The target was a YybH family protein from Rhodobacterales, possibly a single domain of the full protein. Its binding site combined a helix, several strands and adjoining loops, and the binder was a 73-residue minibinder.

Target sequence: MSAANFIKDYEAALGTQDWNEVGPLIGEDARIVFSDGSLFEGKLAIQAAYERNFASIEGESYRMENIRWLAESSDTAAYMFDYYWAGYISGKDASGSGRGTAVLVRAKGKWVLIGEQLGPMNK

Starting binder sequence: NEEVEEDFEEVEEILSDASKERQMEILRMLRDAPDDEAMKRILKSELGINRDEEGMDEAVDIFRIVVTVIFHP

Structure prediction before any mutation:
């Protein structure tokens, strides 16, 4: 599968709000920085962070746009993207957006995320 | 978004006497609370918020919105 297909799979998995869908796409030693600057190292820490958000937001939609490839080879890829989310939190509509950079590797025929830095859209 | 802007303003006012570092510490505690009762204990202990049952439920809702948005990936 291509690195571009990974992006669509990751976007779809996040939209399920189900770690059973997201987890297979995350490397065991992955590192993710959330838009507030919090660093999560390793798949278990990342799982806990995402599952908190899944539990707090009803009906979350999540989309990635404006993919910009920084590097792409047969077994590594890096790209930038804009992201948008919306959902229902404690009875109110909420939404947000951001911009991120992600790094992928292909191991044993599968693409997984090994790094992601997220941040604000317009500062 | 506009529907939650008043919630952000209220939280900002409640936290206004604390340093930015302390504000984030409290917000992270609230993010990490396992349930509504844990959030209420944190609101009471760290912010001195003591309201009747309905008022505490409302405070939990407001802070849950704010921490969920602030700490979204």
């Amino acid at each position: 599968m291509s690195a571009a297909n990974f992006i669509k799979d990751y976007e779809a998995a996040l939209g399920t709000q189900d770690w059973n869908e997201v987890g297979p796409l995350i490397g065991e030693d992955a590192r993710i920085v959330f838009s507030d600057g919090s660093l999560f190292e390793g798949k278990l820490a990342i799982q806990a962070a995402y599952e908190r958000n899944f539990a707090s937001i009803e009906g979350e939609s999540y989309r990635m746009e404006n993919i910009r490839w920084l590097a792409e080879s047969s077994d590594t890829a890096a790209y930038m993207f804009d992201y948008y989310w919306a959902g229902y939190i404690s009875g109110k509509d909420a939404s947000g957006s951001g911009r991120g950079t992600a790094v992928l590797v292909r191991a044993k025929g599968k693409w997984v995320l090994i790094g992601e830095q997220l941040g604000p859209m317009n500062k | 978004n506009e529907e939650v802007e008043e919630d952000f303003e209220e939280v900002e006012e409640i936290l206004s006497d604390a340093s930015k570092e302390r504000q984030m510490e409290i917000l992270r505690m609230l993010r990490d609370a396992p349930d509504d009762e844990a959030m209420k204990r944190i609101l009471k202990s760290e912010l001195g918020i003591n309201r009747d049952e309905e008022g505490m439920d409302e405070a939990v809702d407001i802070f849950r919105i704010v921490v969920t948005v602030i700490f979204h990936p």

On the target, the site included aromatic residues (Phe34, Tyr50, Tyr62, Tyr83, Trp85), acidic loop residues (Asp36, Glu60) and an exposed stretch from Ile89 to Asp93. Every structure and binding outcome described here was computed rather than measured. Each mutant carried one replacement and was compared with the baseline, the best design up to that point.

## Asp61 to Pro

Replacing binder Asp61 with Pro was predicted to leave binding about the same. In helix 4, the aspartate had rested against target Ser90, which the proline only grazed. That contact seemed to contribute little, and the starting design remained the baseline.

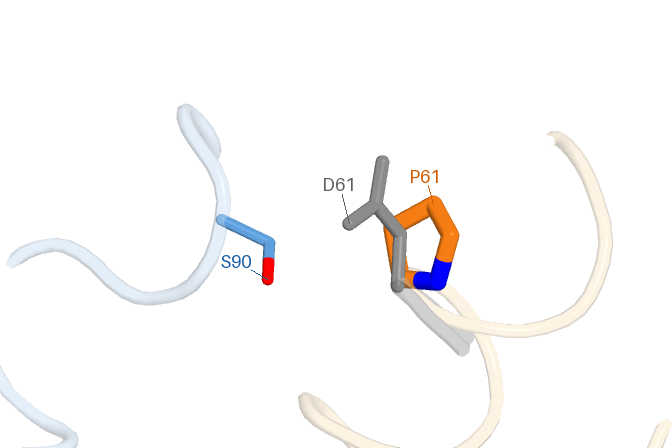
Binder Asp61 to Pro beside target Ser90, with the old side chain in gray, the new one in orange and target residues in blue. The close-ups each come from a single predicted structure, whose polar contacts are dashed; a bond that most other predictions lack is treated as absent in the text.

## Asp7 to Gln

The calculation was indifferent to changing binder Asp7 to Gln. This helix 1 aspartate had packed against target Lys92 and formed a salt bridge with it, whereas the neutral glutamine hardly reached the lysine. Binder Asn1 and Glu3 also lost hydrogen bonds to the backbone of target Asp93. The contacts did not explain why these losses were tolerated, and the baseline stood.

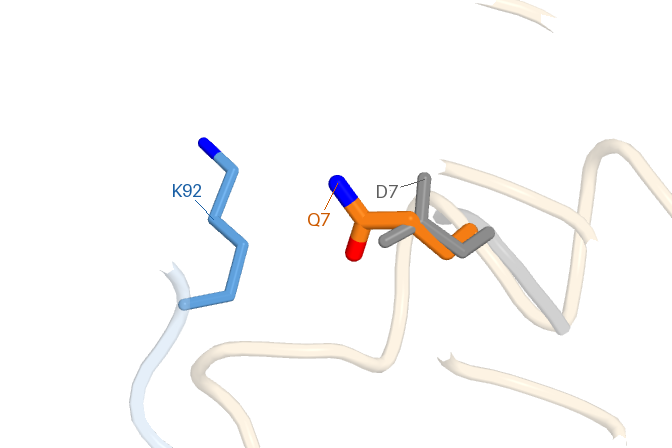
Binder Asp7 to Gln, shown with target Lys92.

## Arg64 to Lys

Binder Arg64 to Lys was expected to have little effect on affinity. The helix 4 arginine had only brushed target Ser56, Ile89 and Ser90, and lysine brushed the last two. Exchanging long cationic side chains at the rim presumably altered little, and Arg64 was kept.

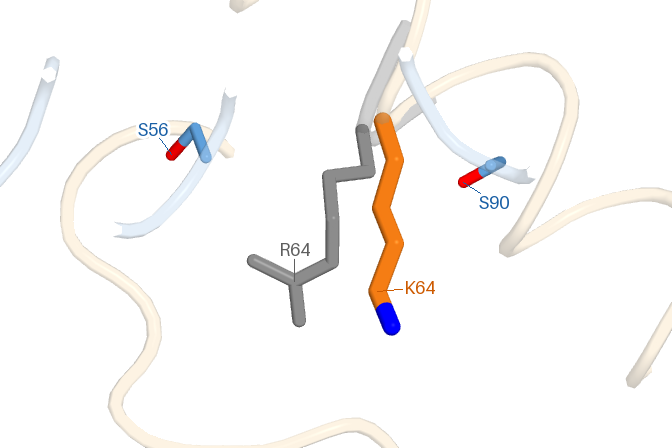
Binder Arg64 to Lys, shown with target Ser56 and Ser90.

## His72 to Asn

The mutant with binder His72 changed to Asn was predicted to bind worse. In the C-terminal loop, the histidine had hydrogen-bonded to target Glu60 and Trp85 and packed against Trp85, while its backbone bonded to target Ser35. The mutant could not be placed reliably on the target and was dropped. Asparagine can form hydrogen bonds, so the missing ring was a plausible cause.

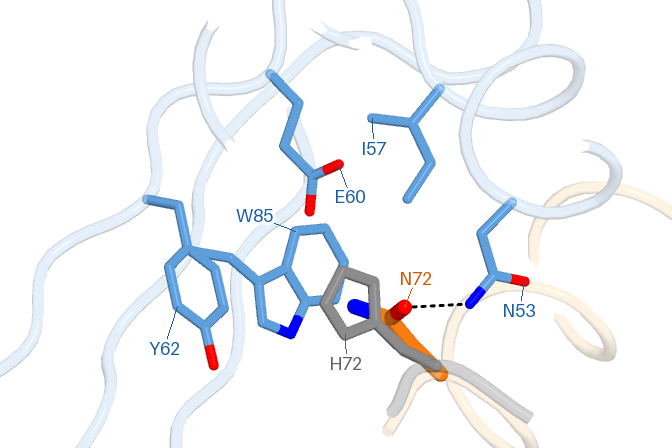
Binder His72 to Asn among target Asn53, Ile57, Glu60, Tyr62 and Trp85.

## His72 to Arg

Binder His72 to Arg was disfavored by the calculation. Arginine might in principle have paired with target Glu60, but no dependable bound arrangement emerged. A long, flexible side chain was perhaps a poor substitute for a ring lying against target Trp85. The baseline kept its histidine.

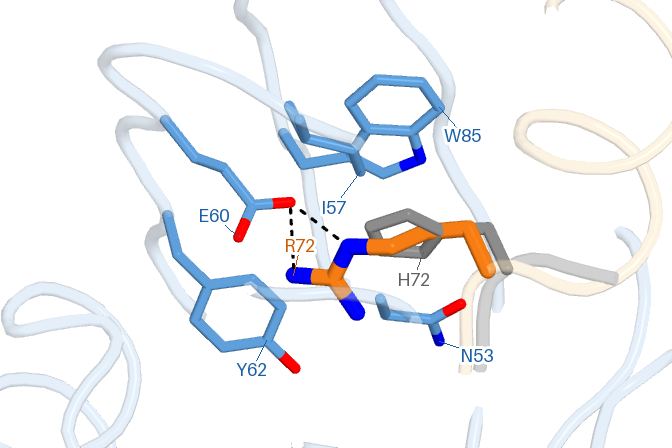
Binder His72 to Arg among target Asn53, Ile57, Glu60, Tyr62 and Trp85.

## Ile65 to Asp

Changing binder Ile65 to Asp was computed to be unfavorable. From helix 4, the isoleucine had packed against target Ile89, Ser90 and Lys92. Aspartate still touched Ile89, and gained a hydrogen bond to Ser90 and a salt bridge with Lys92. These bonds probably failed to repay the lost nonpolar surface and the cost of stripping water from a carboxylate. Ile65 stayed.

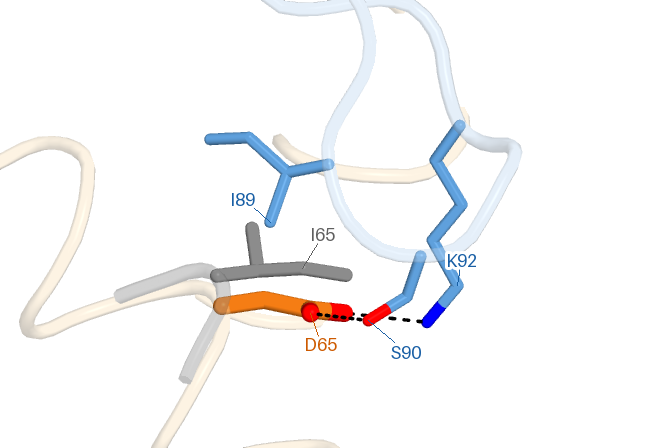
Binder Ile65 to Asp, shown with target Ile89, Ser90 and Lys92.

## Pro73 to Gln

With binder Pro73 replaced by Gln, the design was predicted to bind far better. The terminal proline had packed against target Phe34, Tyr50 and Asn53, with a backbone hydrogen bond to Tyr83. Glutamine instead lay against target Phe34, Tyr62, Tyr83 and Leu118, hydrogen-bonded to Tyr62, and bonded through its backbone to Ser35. Unlike proline, it had a backbone NH to donate and a long side chain with a polar tip, both of which likely helped seat the terminus.

Nearby, the backbone of binder His72 switched from target Ser35 to Asn53. Binder Arg28 gained a salt bridge and a hydrogen bond with target Asp36, while binder Asp32 lost its salt bridge with target Arg52. This mutant became the baseline.

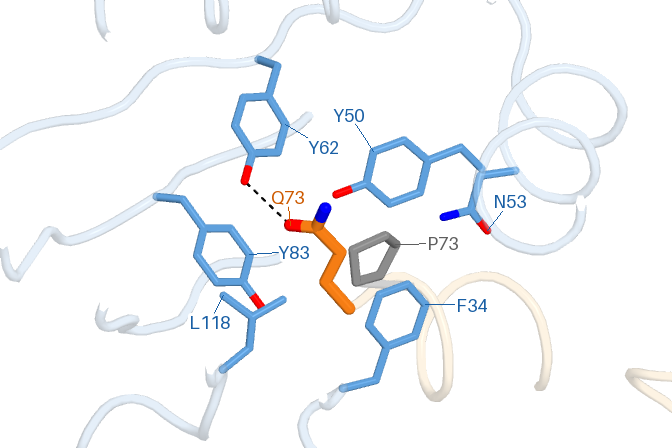
Binder Pro73 to Gln among target Phe34, Tyr50, Asn53, Tyr62, Tyr83 and Leu118.

## Phe71 to Met

Binder Phe71 to Met was expected to reduce affinity. Both side chains packed against target Asp36 from the end of helix 4, and minor shifts elsewhere offered no clear explanation. A rigid ring may have fitted there better than a flexible chain. Phe71 was retained.

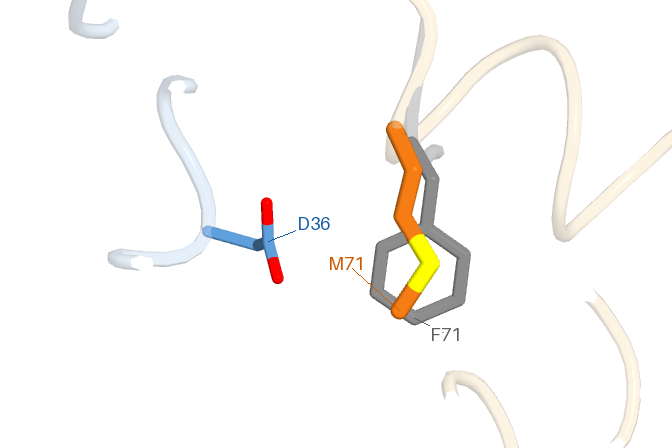
Binder Phe71 to Met, shown with target Asp36.

## Gln73 to Val

The calculation strongly disfavored binder Gln73 to Val. Valine preserved the backbone bonds to target Ser35 and the packing against target Tyr83 and Leu118, but lost Phe34 and Tyr62, including the hydrogen bond to the latter. This suggested that a free backbone NH was not enough, and that glutamine's reach and amide mattered. Gln73 remained in the baseline.

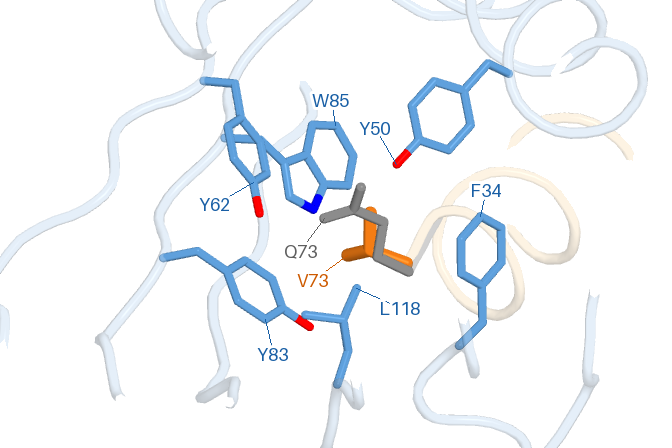
Binder Gln73 to Val among target Phe34, Tyr50, Tyr62, Tyr83, Trp85 and Leu118.

## Thr68 to Leu

Replacing binder Thr68 with Leu was predicted to make binding far worse. The helix 4 threonine had nestled against target Ser56, Ile57 and Ile89, whereas the mutant had no trustworthy docked position. Although leucine's chemistry suits isoleucine neighbors, it may have been too large for the space. It was not carried forward.

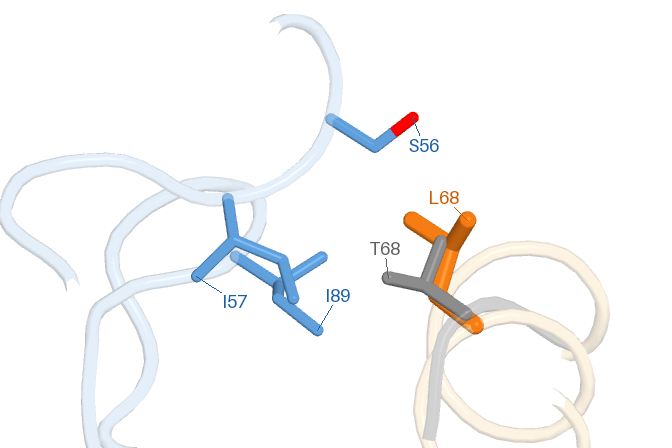
Binder Thr68 to Leu, shown with target Ser56, Ile57 and Ile89.

## Asp7 to Ala

Binder Asp7 to Ala was computed to be highly unfavorable, so it was discarded. Alanine lost the salt bridge and packing with target Lys92 and made no lasting target contact. Binder Arg28 also let go of target Asp36. Since neutral glutamine had been tolerated in the starting design, lost charge might not have been the whole cause. Alanine's short reach or the changed baseline could also have mattered.

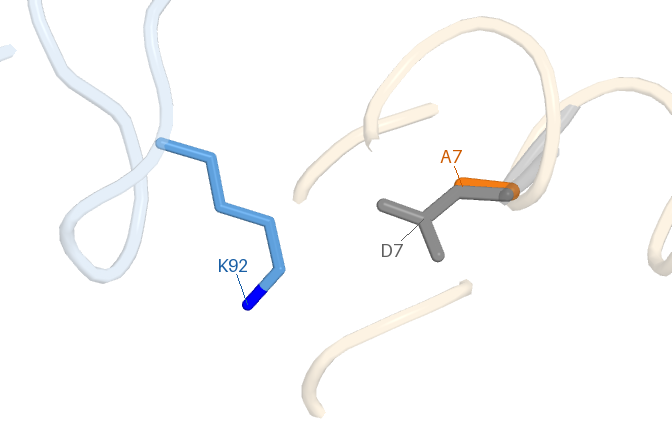
Binder Asp7 to Ala, shown with target Lys92.

## Thr68 to Trp

A large drop in affinity was expected when binder Thr68 became Trp. As with leucine, the complex could not be modelled with confidence. The two results suggested that the space beside target Ser56, Ile57 and Ile89 could not take a bulkier side chain, although threonine's hydroxyl might also have played a part. The baseline was unchanged.

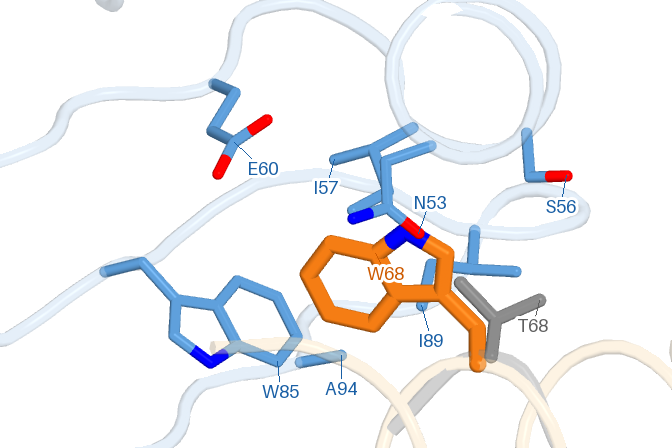
Binder Thr68 to Trp laid onto the baseline's pose, among target Asn53, Ser56, Ile57, Glu60, Trp85, Ile89 and Ala94.

## Glu3 to His

The mutant carrying binder Glu3 to His was predicted to bind about as well as the baseline. In helix 1, the glutamate had leaned on target Lys92, while histidine leaned on target Asp93. Binder Glu2 picked up packing with that lysine and a backbone hydrogen bond to that aspartate, so the N-terminus appeared able to trade contacts freely. Glu3 was kept.

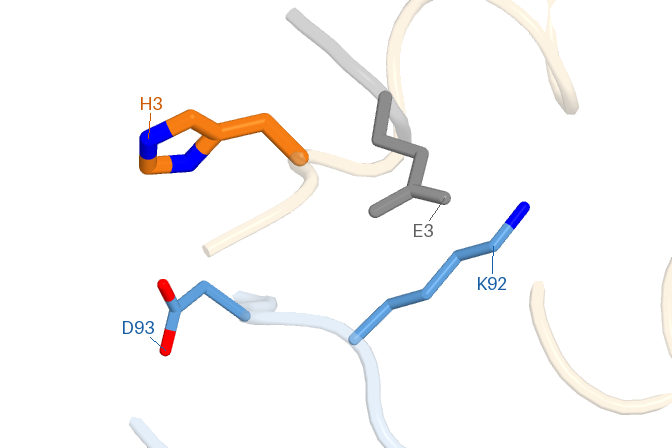
Binder Glu3 to His, shown with target Lys92 and Asp93.

## Asp7 to Leu

Changing binder Asp7 to Leu was expected to reduce affinity. Leucine packed against target Lys92 without the salt bridge, which binder Glu3 took over, and binder Arg31 lost a hydrogen bond to target Ser38. Alongside the glutamine and alanine mutants, this hinted that the position preferred a polar side chain, though the baselines differed. Asp7 stayed.

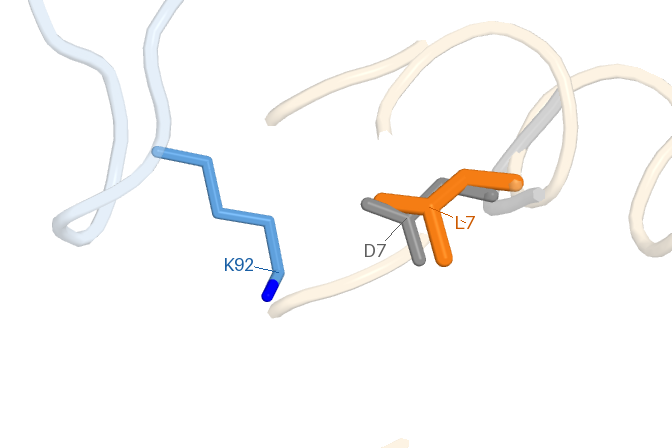
Binder Asp7 to Leu, shown with target Lys92.

## Arg64 to Phe

Binder Arg64 to Phe was computed to be roughly neutral. The arginine had only skimmed target Ile89 and Ser90, whereas the ring packed against target Ser56 and Ile89. Binder Asp61 meanwhile lost its contact with target Ser90. Extra packing at this rim apparently brought no net benefit, and the replacement was not adopted.

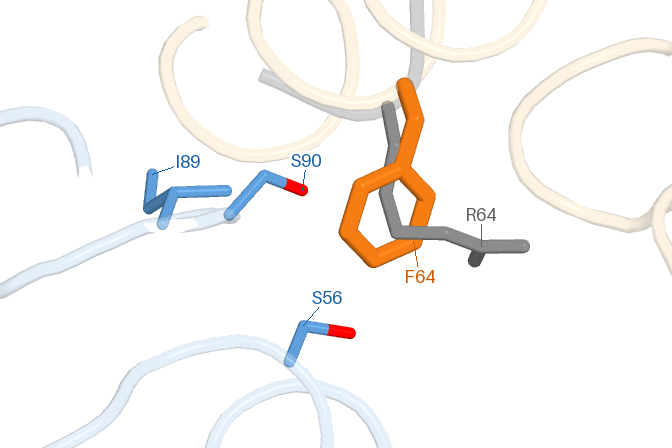
Binder Arg64 to Phe, shown with target Ser56, Ile89 and Ser90.

## His72 to Tyr

The calculation favored binder His72 to Tyr. Tyrosine kept histidine's hydrogen bond to target Glu60, its backbone bond to Asn53 and its packing against Glu60, Tyr62 and Trp85. It added packing against target Asn53, Ile57 and Tyr83, although binder Gln73 stopped packing against target Tyr62. A larger ring that could still donate a hydrogen bond probably filled this aromatic pocket more fully, consistent with the poorer predictions for asparagine and arginine. The mutant became the baseline.

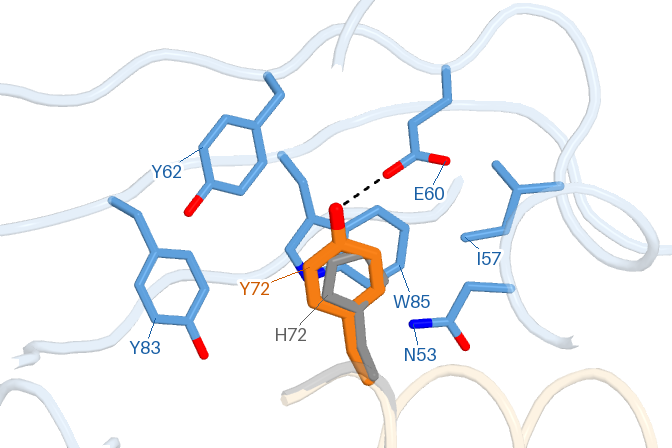
Binder His72 to Tyr among target Asn53, Ile57, Glu60, Tyr62, Tyr83 and Trp85.

## Arg28 to Tyr

Replacing binder Arg28 with Tyr was expected to enhance affinity. From helix 2, the arginine had formed a salt bridge with target Asp36 and a hydrogen bond to its backbone. Tyrosine both hydrogen-bonded to that aspartate and packed against it, which may have been worth more than an exposed charge pair. Binder Gln73 also regained packing with target Tyr62, and the backbone of binder Asp61 bonded to target Ser90. This replacement was carried forward.

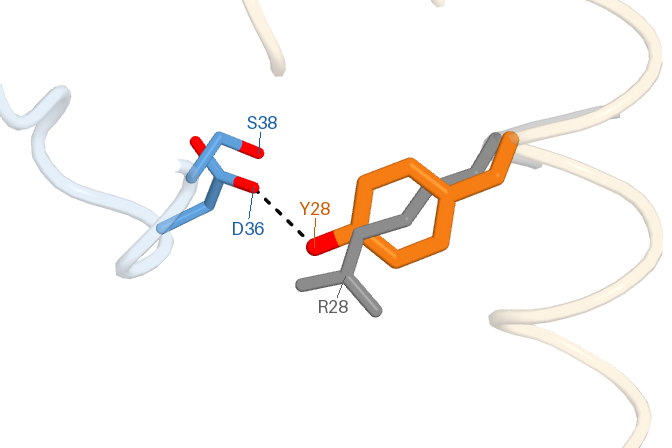
Binder Arg28 to Tyr, shown with target Asp36 and Ser38.

## The resulting design

The best design combined Pro73 to Gln, His72 to Tyr and Arg28 to Tyr. It was predicted to bind far better than the starting design, with a confidently modelled interface.

Final binder sequence: NEEVEEDFEEVEEILSDASKERQMEILYMLRDAPDDEAMKRILKSELGINRDEEGMDEAVDIFRIVVTVIFYQ

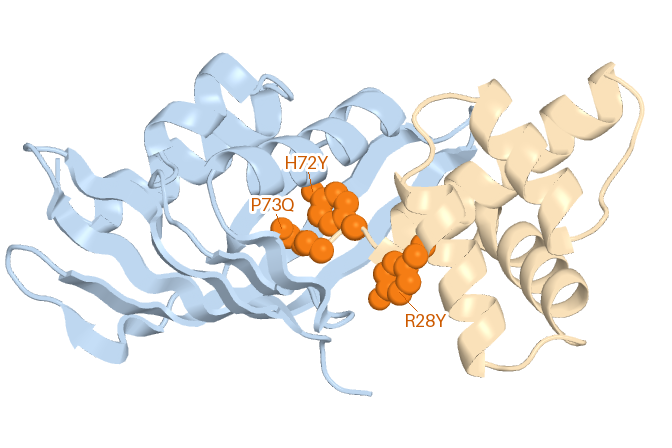
The whole final complex, with the target in pale blue, the binder in pale orange and side chains that differ from the start as orange spheres.

The predictions favored a binder whose C-terminus filled the target's aromatic pocket. Binder position 72 did best with a hydrogen-bonding ring, tyrosine, beside target Glu60 and Trp85. Position 73 did best with glutamine, whose backbone paired with target Ser35 while its side chain reached target Phe34 and Tyr62. Along binder helix 4, the calculation preferred nonpolar Ile65, small Thr68 and aromatic Phe71. It also favored binder Tyr28 against target Asp36, and a polar residue such as Asp7 facing target Lys92.

Binder positions 3, 61 and 64 tolerated the replacements tried, without predicted gain. The changes to avoid, according to the predictions, were bulk at 68, aspartate at 65, methionine at 71, loss of the ring at 72, proline or valine at 73, and nonpolar residues at 7.